Designing a minibinder against an alphaproteobacterial glutathione S-transferase

A methionine in a loop near the target's N terminus marks this site, touched by both a long loop and a helix of the starting binder. The target is a glutathione S-transferase from Alphaproteobacteria, and the binder is a three-helix protein of 64 residues. All structures and binding outcomes here come from computational prediction, not measurement.

Target sequence: MLKIYGHFMSMPTNKVRLCVSYLELPHEYIHVDLQAGEQLKPEYLETNPAGRVPAIDDSGFKLSQSDAINKYLCALSGPSSFYPPEPQEQAVVNQWADMGSHHVMQAMARVFFNKIVCKLLGQEPDAASITTGENMLARDLPLINSQLQENIHLAGDHITLADINLQAALEPADMCGIDLSEYAAIAKWRAELMRQEFYQRVHAHFASEMNET

Starting binder: MSEAEEEFIENPLFGRKVTEENVSDMLEEYKRLQPDYEKDPFLRNFVKWLYKERRELRRERRRR

Modelled complex:
């Protein structure tokens, strides 16, 4: 049984949840109450000694790091266009997936933490970090928009891990007041992904778990 | 990137309690400024989480 541990506010968790949903892999999703410190309890530390989300437990095989997890999940599913085995095709997927994970997500995290989380906690935001995050997005999003003007999906003709990583990184954009509508190809691409059943399953399931009614 | 920002990525709201006042202020902001928030599943779930947190904080206050 594949178990996936995460939190709905964790962009890295949402990379894993979108990936496993697209691959239609049987799994159990386990919410970790990070405010209550569940990630520091002995039970969770057995799964991930770093005490962070996401992590998986696949019948005793334990793994953390969302990008490593998703490559493992693709290997379980077998070869496909989602993570193609041909070296050059895979390299292009990795290039754009790394852009999502290491540039866009880092930029979004600066803005998300300082604009939203600091406000919730009554803490002083770091205005310089917000500016840095916004400047990073201003450099990266035009390049991504140009790629999506020429390609239906980020790495070409099919949905891949690259699309998953970028979508997860951009999910907080509206919440953070980042206007993606100025990037018409990104907006169109994002709307198309959000209409798909695999995307809806992740967010509908998470919302159900968080609601008592 | 600061240590707090890096920790946030993998541990959102780690070990921190939100306050009823700050949750209420944020709920009013999103309801006023983004009336279509239900169309964005991530934002929708965040708003639902804010309502749940406020309900729990109010329940704790009444028990005191």
């Amino acid at each position: 049984m594949l178990k996936i541990y995460g939190h709905f506010m964790s962009m890295p968790t949402n990379k894993v949840r979108l990936c496993v949903s697209y691959l239609e892999l049987p799994h159990e999703y386990i919410h970790v109450d990070l405010q209550a410190g569940e990630q520091l309890k002995p039970e969770y530390l057995e799964t991930n000694p770093a005490g962070r989300v996401p992590a998986i437990d696949d019948s005793g095989f334990k793994l953390s790091q969302s990008d490593a997890i998703n490559k493992y999940l693709c290997a379980l599913s077998g070869p496909s266009s989602f993570y193609p085995p041909e070296p050059q095709e895979q390299a292009v997927v990795n290039q754009w997936a790394d852009m999502g994970s290491h540039h866009v997500m880092q930029a979004m995290a600066r803005v998300f933490f300082n604009k939203i989380v600091c406000k919730l906690l009554g803490q002083e935001p770091d205005a310089a970090s917000i500016t840095t995050g916004e400047n990073m997005l201003a450099r990266d999003l035009p390049l991504i928009n140009s790629q999506l003007q020429e390609n239906i999906h980020l790495a070409g003709d099919h949905i891949t891990l690259a699309d998953i990583n970028l979508q997860a990184a951009l999910e907080p954009a509206d919440m953070c007041g980042i206007d993606l509508s100025e990037y018409a190809a990104i907006a169109k691409w994002r709307a198309e992904l959000m209409r798909q059943e695999f995307y809806q399953r992740v967010h509908a399931h998470f919302a159900s778990e968080m609601n008592e009614t | 990137m600061s240590e707090a920002e890096e920790e946030f990525i993998e541990n959102p709201l780690f070990g921190r309690k939100v306050t009823e006042e700050n949750v209420s202020d944020m709920l009013e902001e999103y309801k006023r400024l983004q009336p279509d928030y239900e169309k964005d599943p991530f934002l929708r779930n965040f708003v639902k989480w804010l309502y749940k947190e406020r309900r729990e904080l109010r329940r704790e206050r009444r028990r005191r």

Residues belong to the binder unless introduced as the target's. Each trial alters the template, the best design so far, and is compared with it.

Trial 1 makes A4F, E10I and P12E, and the computed result is weaker binding. At the end of helix 1, E10 has a salt bridge to target R52 and a backbone hydrogen bond to target V53, whereas I10 rests against target S10, L34 and F112. Positions 4 and 12 lose their packing, and E5 loses its salt bridge to target R110, suggesting that the helix shifts. The template stays.

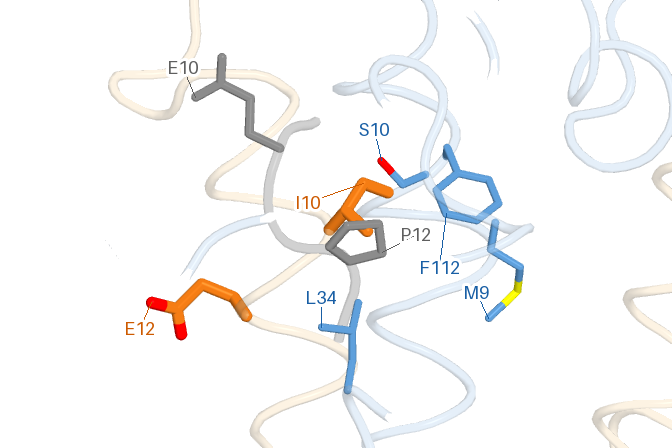
E10I and P12E near target M9, S10, L34 and F112, with the old binder laid onto the new pose; old side chains are gray, new ones orange and target residues blue. Throughout, dashed lines are the polar contacts of just the one model drawn; the discussion ignores those that don't recur across predictions.

Trial 2 brings D40T and F46L, which are predicted to hurt binding. In the second loop, T40 touches target M194 and escapes the like charge of target D174, but forfeits a salt bridge to target R190. In helix 3, the smaller L46 keeps target M9 and M175 but no longer reaches target I116 or L120. Neither change is kept.

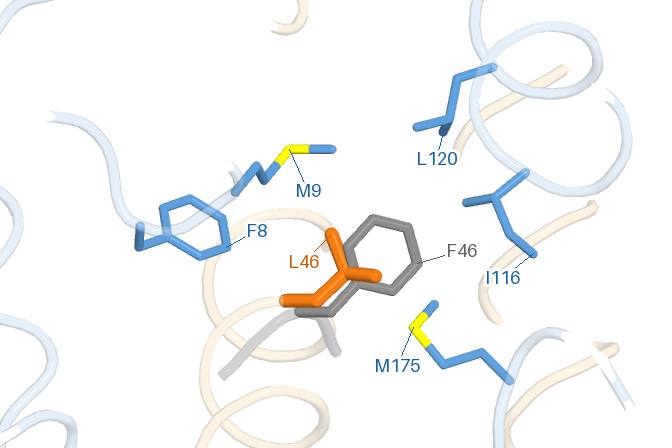
F46L among target F8, M9, I116, L120 and M175.

In trial 3, the L13Y and N22Y changes seem to hurt predicted binding. In the first loop, Y13 trades target Q35 and V117 for target L120. In helix 2, Y22 hydrogen-bonds to the backbone of target I116 instead of target L120. The rings may be too bulky here, and both are dropped.

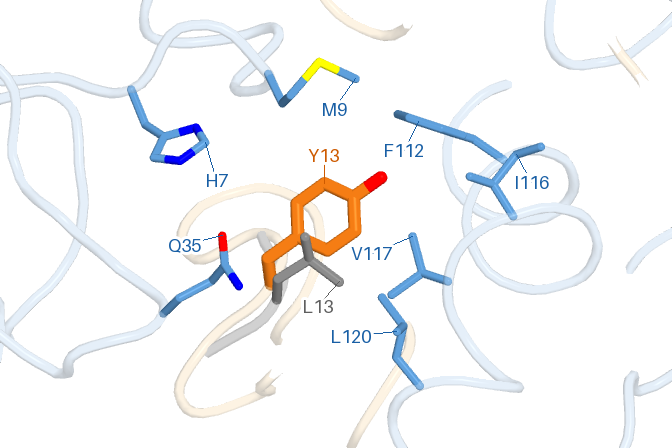
L13Y with target M9, Q35, V117 and L120.

Computed for E5Y, E7Q and K17Y in trial 4: weaker binding. Y5 still lies against target F113, but lacks the glutamate's salt bridge to target R110 and hydrogen bonds to target N114 and S129. Positions 7 and 17 only graze the target to begin with, so that lost polar network is the likeliest cause. The template stands.

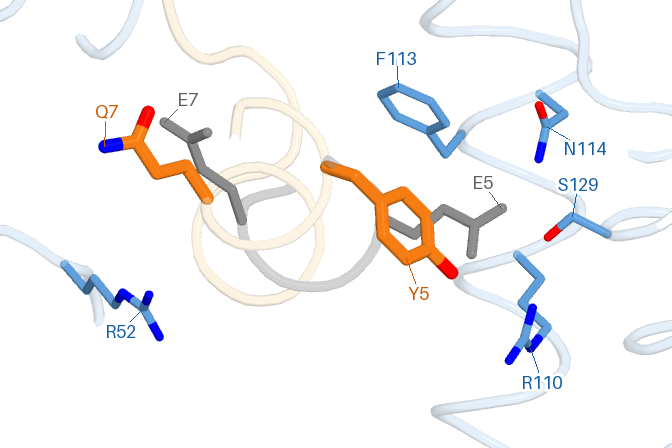
E5Y and E7Q with target R52, R110, F113, N114 and S129.

Consider R16K and F42Y, in trial 5. Together they help predicted binding. K16 keeps the arginine's backbone hydrogen bond to target Q35 and its contact with target L121. In helix 3, Y42 adds a hydroxyl while its ring stays against target E171, P172, M175 and H203, and nearby R44 gains a hydrogen bond to the backbone of target H203. Neither change can be credited alone, and both enter the template.

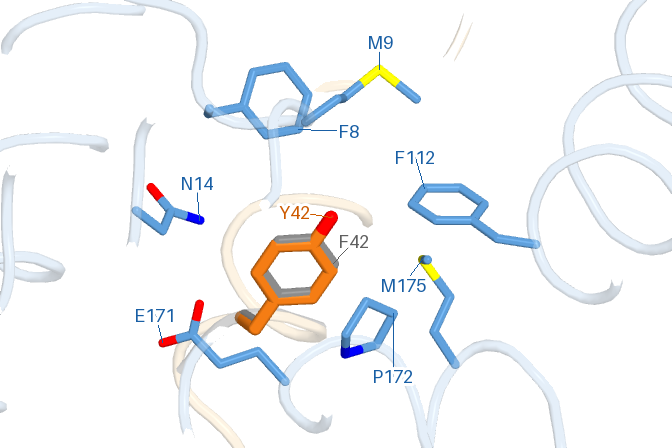
F42Y among target M9, F112, E171, P172 and M175.

The P12I, G15Q and R55H changes of trial 6 appear to weaken modelled binding. Position 12 leaves target M9, S10 and L34 for target F113 and L121, Q15 finds no lasting partner, and H55 gives up a salt bridge from helix 3 to target E212. Proline and glycine have unusual backbone preferences, so replacing both probably reshapes the first loop. All three are discarded.

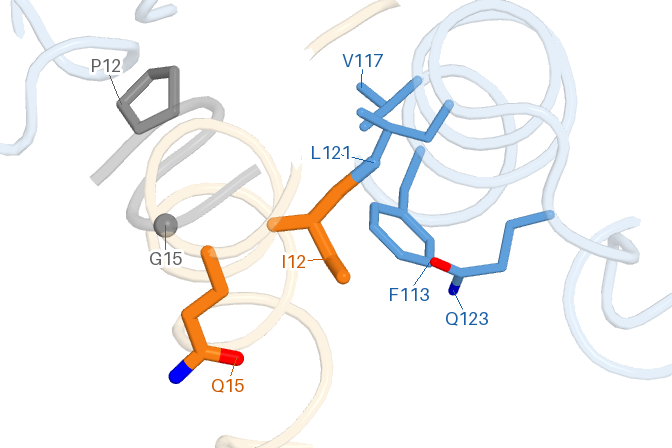
P12I and G15Q near target F113, V117 and L121, with the old binder laid onto the new pose.

For trial 7, with F14A, K48R and E53V, the computation gives tighter binding. The loop's F14 lies against target G37 and L40, while A14 only brushes the surface. In helix 3, R48 settles against target F206 where lysine hardly engaged, and position 53 remains marginal. The new contact may contribute, and the loop's ring looks dispensable. All three carry forward.

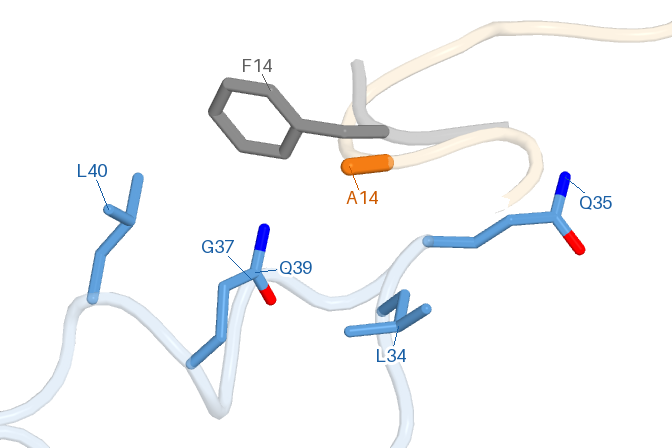
F14A beside target L34, Q35, G37, Q39 and L40.

Trial 8 turns to E7N, F8G and K16R, which are predicted to hurt binding badly. Glycine removes the ring that helix 1 sets against target F112, F113 and V117, and is also a poor helix former. N7 loses a salt bridge to target R52, R16 loses the backbone bond to target Q35, and E5 parts from target R110. The missing ring is probably the largest cost. None is kept.

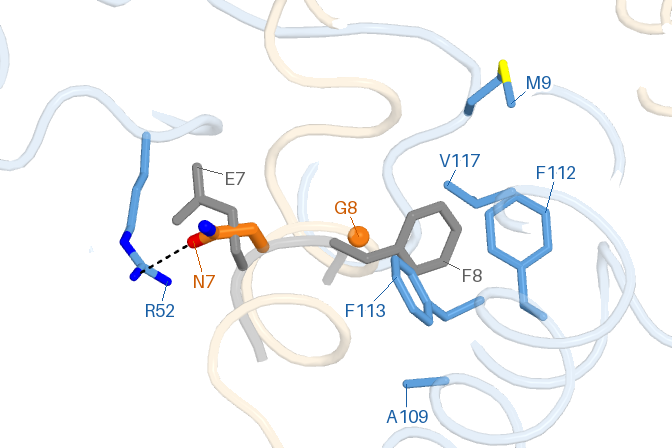
F8G and E7N with target R52, F112, F113 and V117.

In trial 9, I9L, Y30L and Y42F seem to do little to predicted binding. L9 adds contact with target M105 and a backbone hydrogen bond to target S10. Removing the tyrosines at 30 and 42 costs hydrogen bonds to the backbones of target M175 and M9, respectively, though both replacements still touch target M175. Gains and losses may cancel, and the template stays.

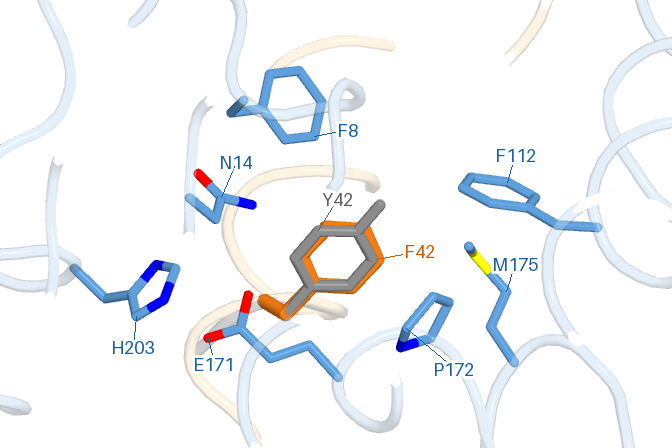
Y42F among target F8, F112, E171, P172 and M175.

Computed for L13M, V18L and R48A in trial 10: essentially unaltered binding. M13 keeps target M9 and Q35, L18 keeps target L120, and A48 still meets target F206 while adding target E209 and M210. The two loop positions appear to tolerate similar hydrophobic side chains, and arginine may not be essential at 48. The changes are not adopted.

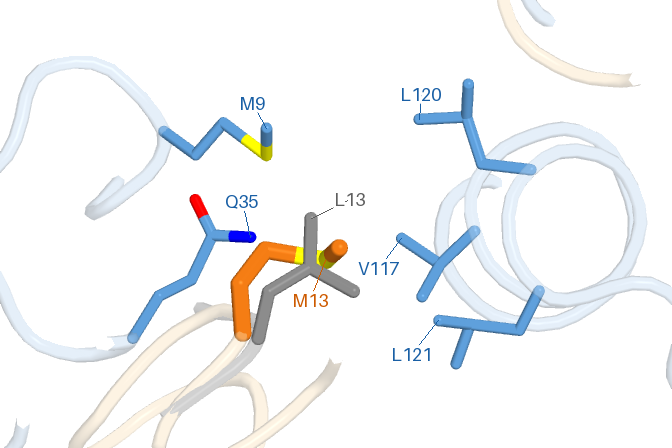
L13M with target M9, Q35, V117 and L121.

Take M26L, L43N and F46L, in trial 11. They severely hurt predicted binding. The variant cannot be placed reliably on the target, so its contacts are unknown. In the template, these residues of helices 2 and 3 together cover target M9, I116, K119, L120 and M175. Removing a ring and adding a polar amide plausibly spoils the fit to this largely nonpolar surface. The template is retained.

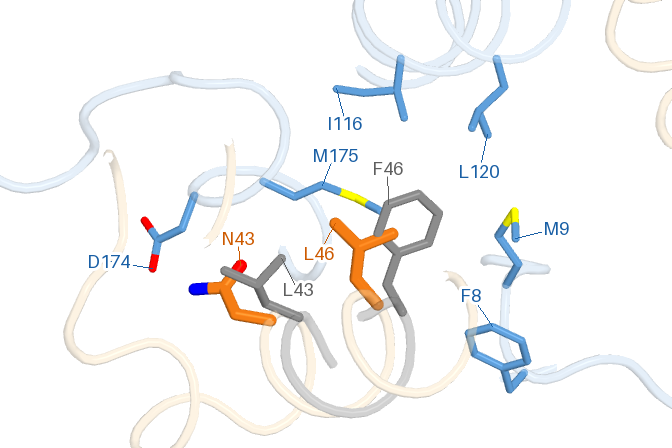
F46L and L43N near target M9, I116, L120 and M175, with the variant laid onto the earlier design's pose.

The N11Q, V18L and Q34H changes of trial 12 seem to leave modelled binding about level. The longer Q11 exchanges hydrogen bonds to the backbones of target G51 and V53 for one to target Q39. L18 adds target L121, while H34, in the second loop, loses a bond to the backbone of target D174. These exchanges may balance, and none carries forward.

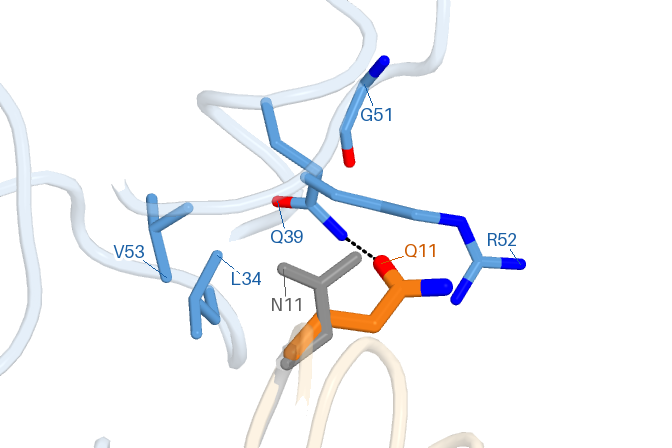
N11Q with target L34, Q39, G51, R52 and V53.

Trial 13 makes N22Q, F46W and L50I, and computed binding is much weaker. Q22 still bonds to the backbone of target L120, and I50 loses only a faint contact. W46 meets target F8 and F112 instead of target I116 and L120, while Y30 and Y42 lose their hydrogen bonds to the target backbone. The larger ring may push its neighbors out of place. The template stands.

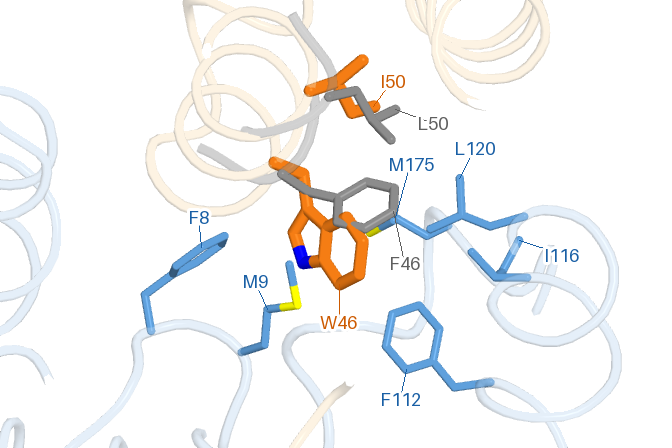
F46W and L50I among target F8, M9, F112, I116, L120 and M175.

Now consider E10A, Q34H and V47I, in trial 14. They are predicted to help binding. A10 still touches target R52 but loses the salt bridge and the backbone bond to target V53. H34 loses its bond to target D174, and position 47 has no stable target contact before or after. Elsewhere, E5, L13 and Y30 gain packing against target R110, V117 and I116, respectively. The changed residues' own contacts do not explain the gain, though alanine may stabilize helix 1. All three join the template.

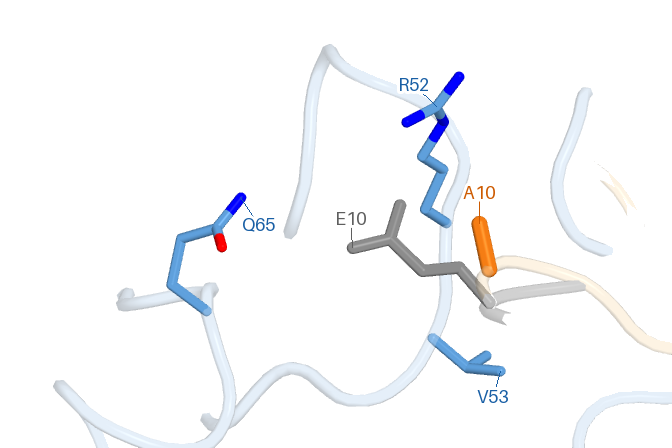
E10A beside target R52, V53 and Q65.

In trial 15, the E29K, R44Y and W49L changes seem to hurt predicted binding. Reversing the charge at 29, in helix 2, removes a salt bridge to target K119. Y44 loses the arginine's hydrogen bond to the backbone of target H203, and L49 keeps target F8 and M9 but falls short of target L120. Any of these losses could matter, and the changes are dropped.

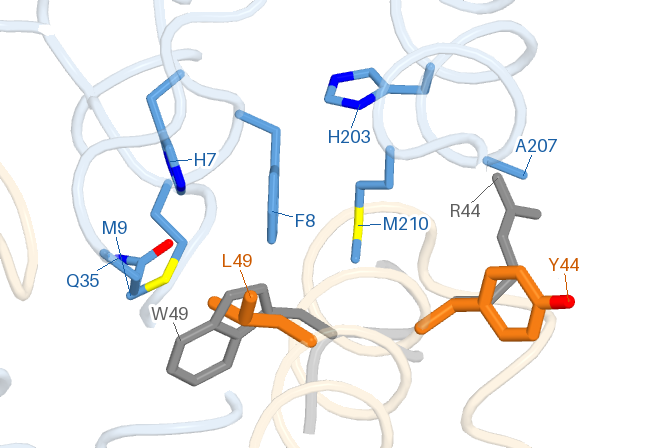
W49L and R44Y with target F8, M9, H203 and M210.

The best design is the template from trial 14, carrying E10A, F14A, R16K, Q34H, F42Y, V47I, K48R and E53V. It is predicted to bind far better than the starting design, with a confidently modelled interface.

Final binder: MSEAEEEFIANPLAGKKVTEENVSDMLEEYKRLHPDYEKDPYLRNFIRWLYKVRRELRRERRRR

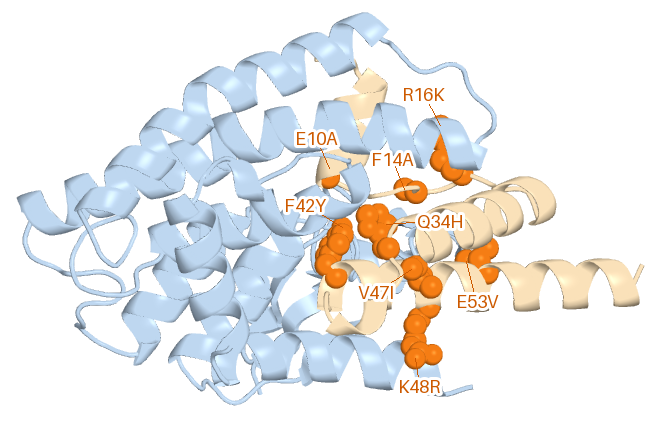
The whole final complex, with the target pale blue, the binder pale orange and side chains that differ from the start as orange spheres.

The predictions favor a binder that covers the nonpolar surface around target M9, F112, F113, I116, V117, L120 and M175, although each position's role is inferred from grouped changes. That means aromatic rings at binder positions 8, 42, 46 and 49, with phenylalanine the preferred size at 46, and nonaromatic hydrophobic side chains at 13, 18, 26 and 43. Around them, the favored designs keep glutamates at 5 and 29 facing target R110 and K119, proline at 12, and arginine at 44 reaching the target backbone, while alanine suffices at 10 and 14. The predictions argue against stripping the ring from 8, shrinking or enlarging 46, making 43 polar, reshaping the first loop at 12 and 15, or removing the negative charges at 5 and 29.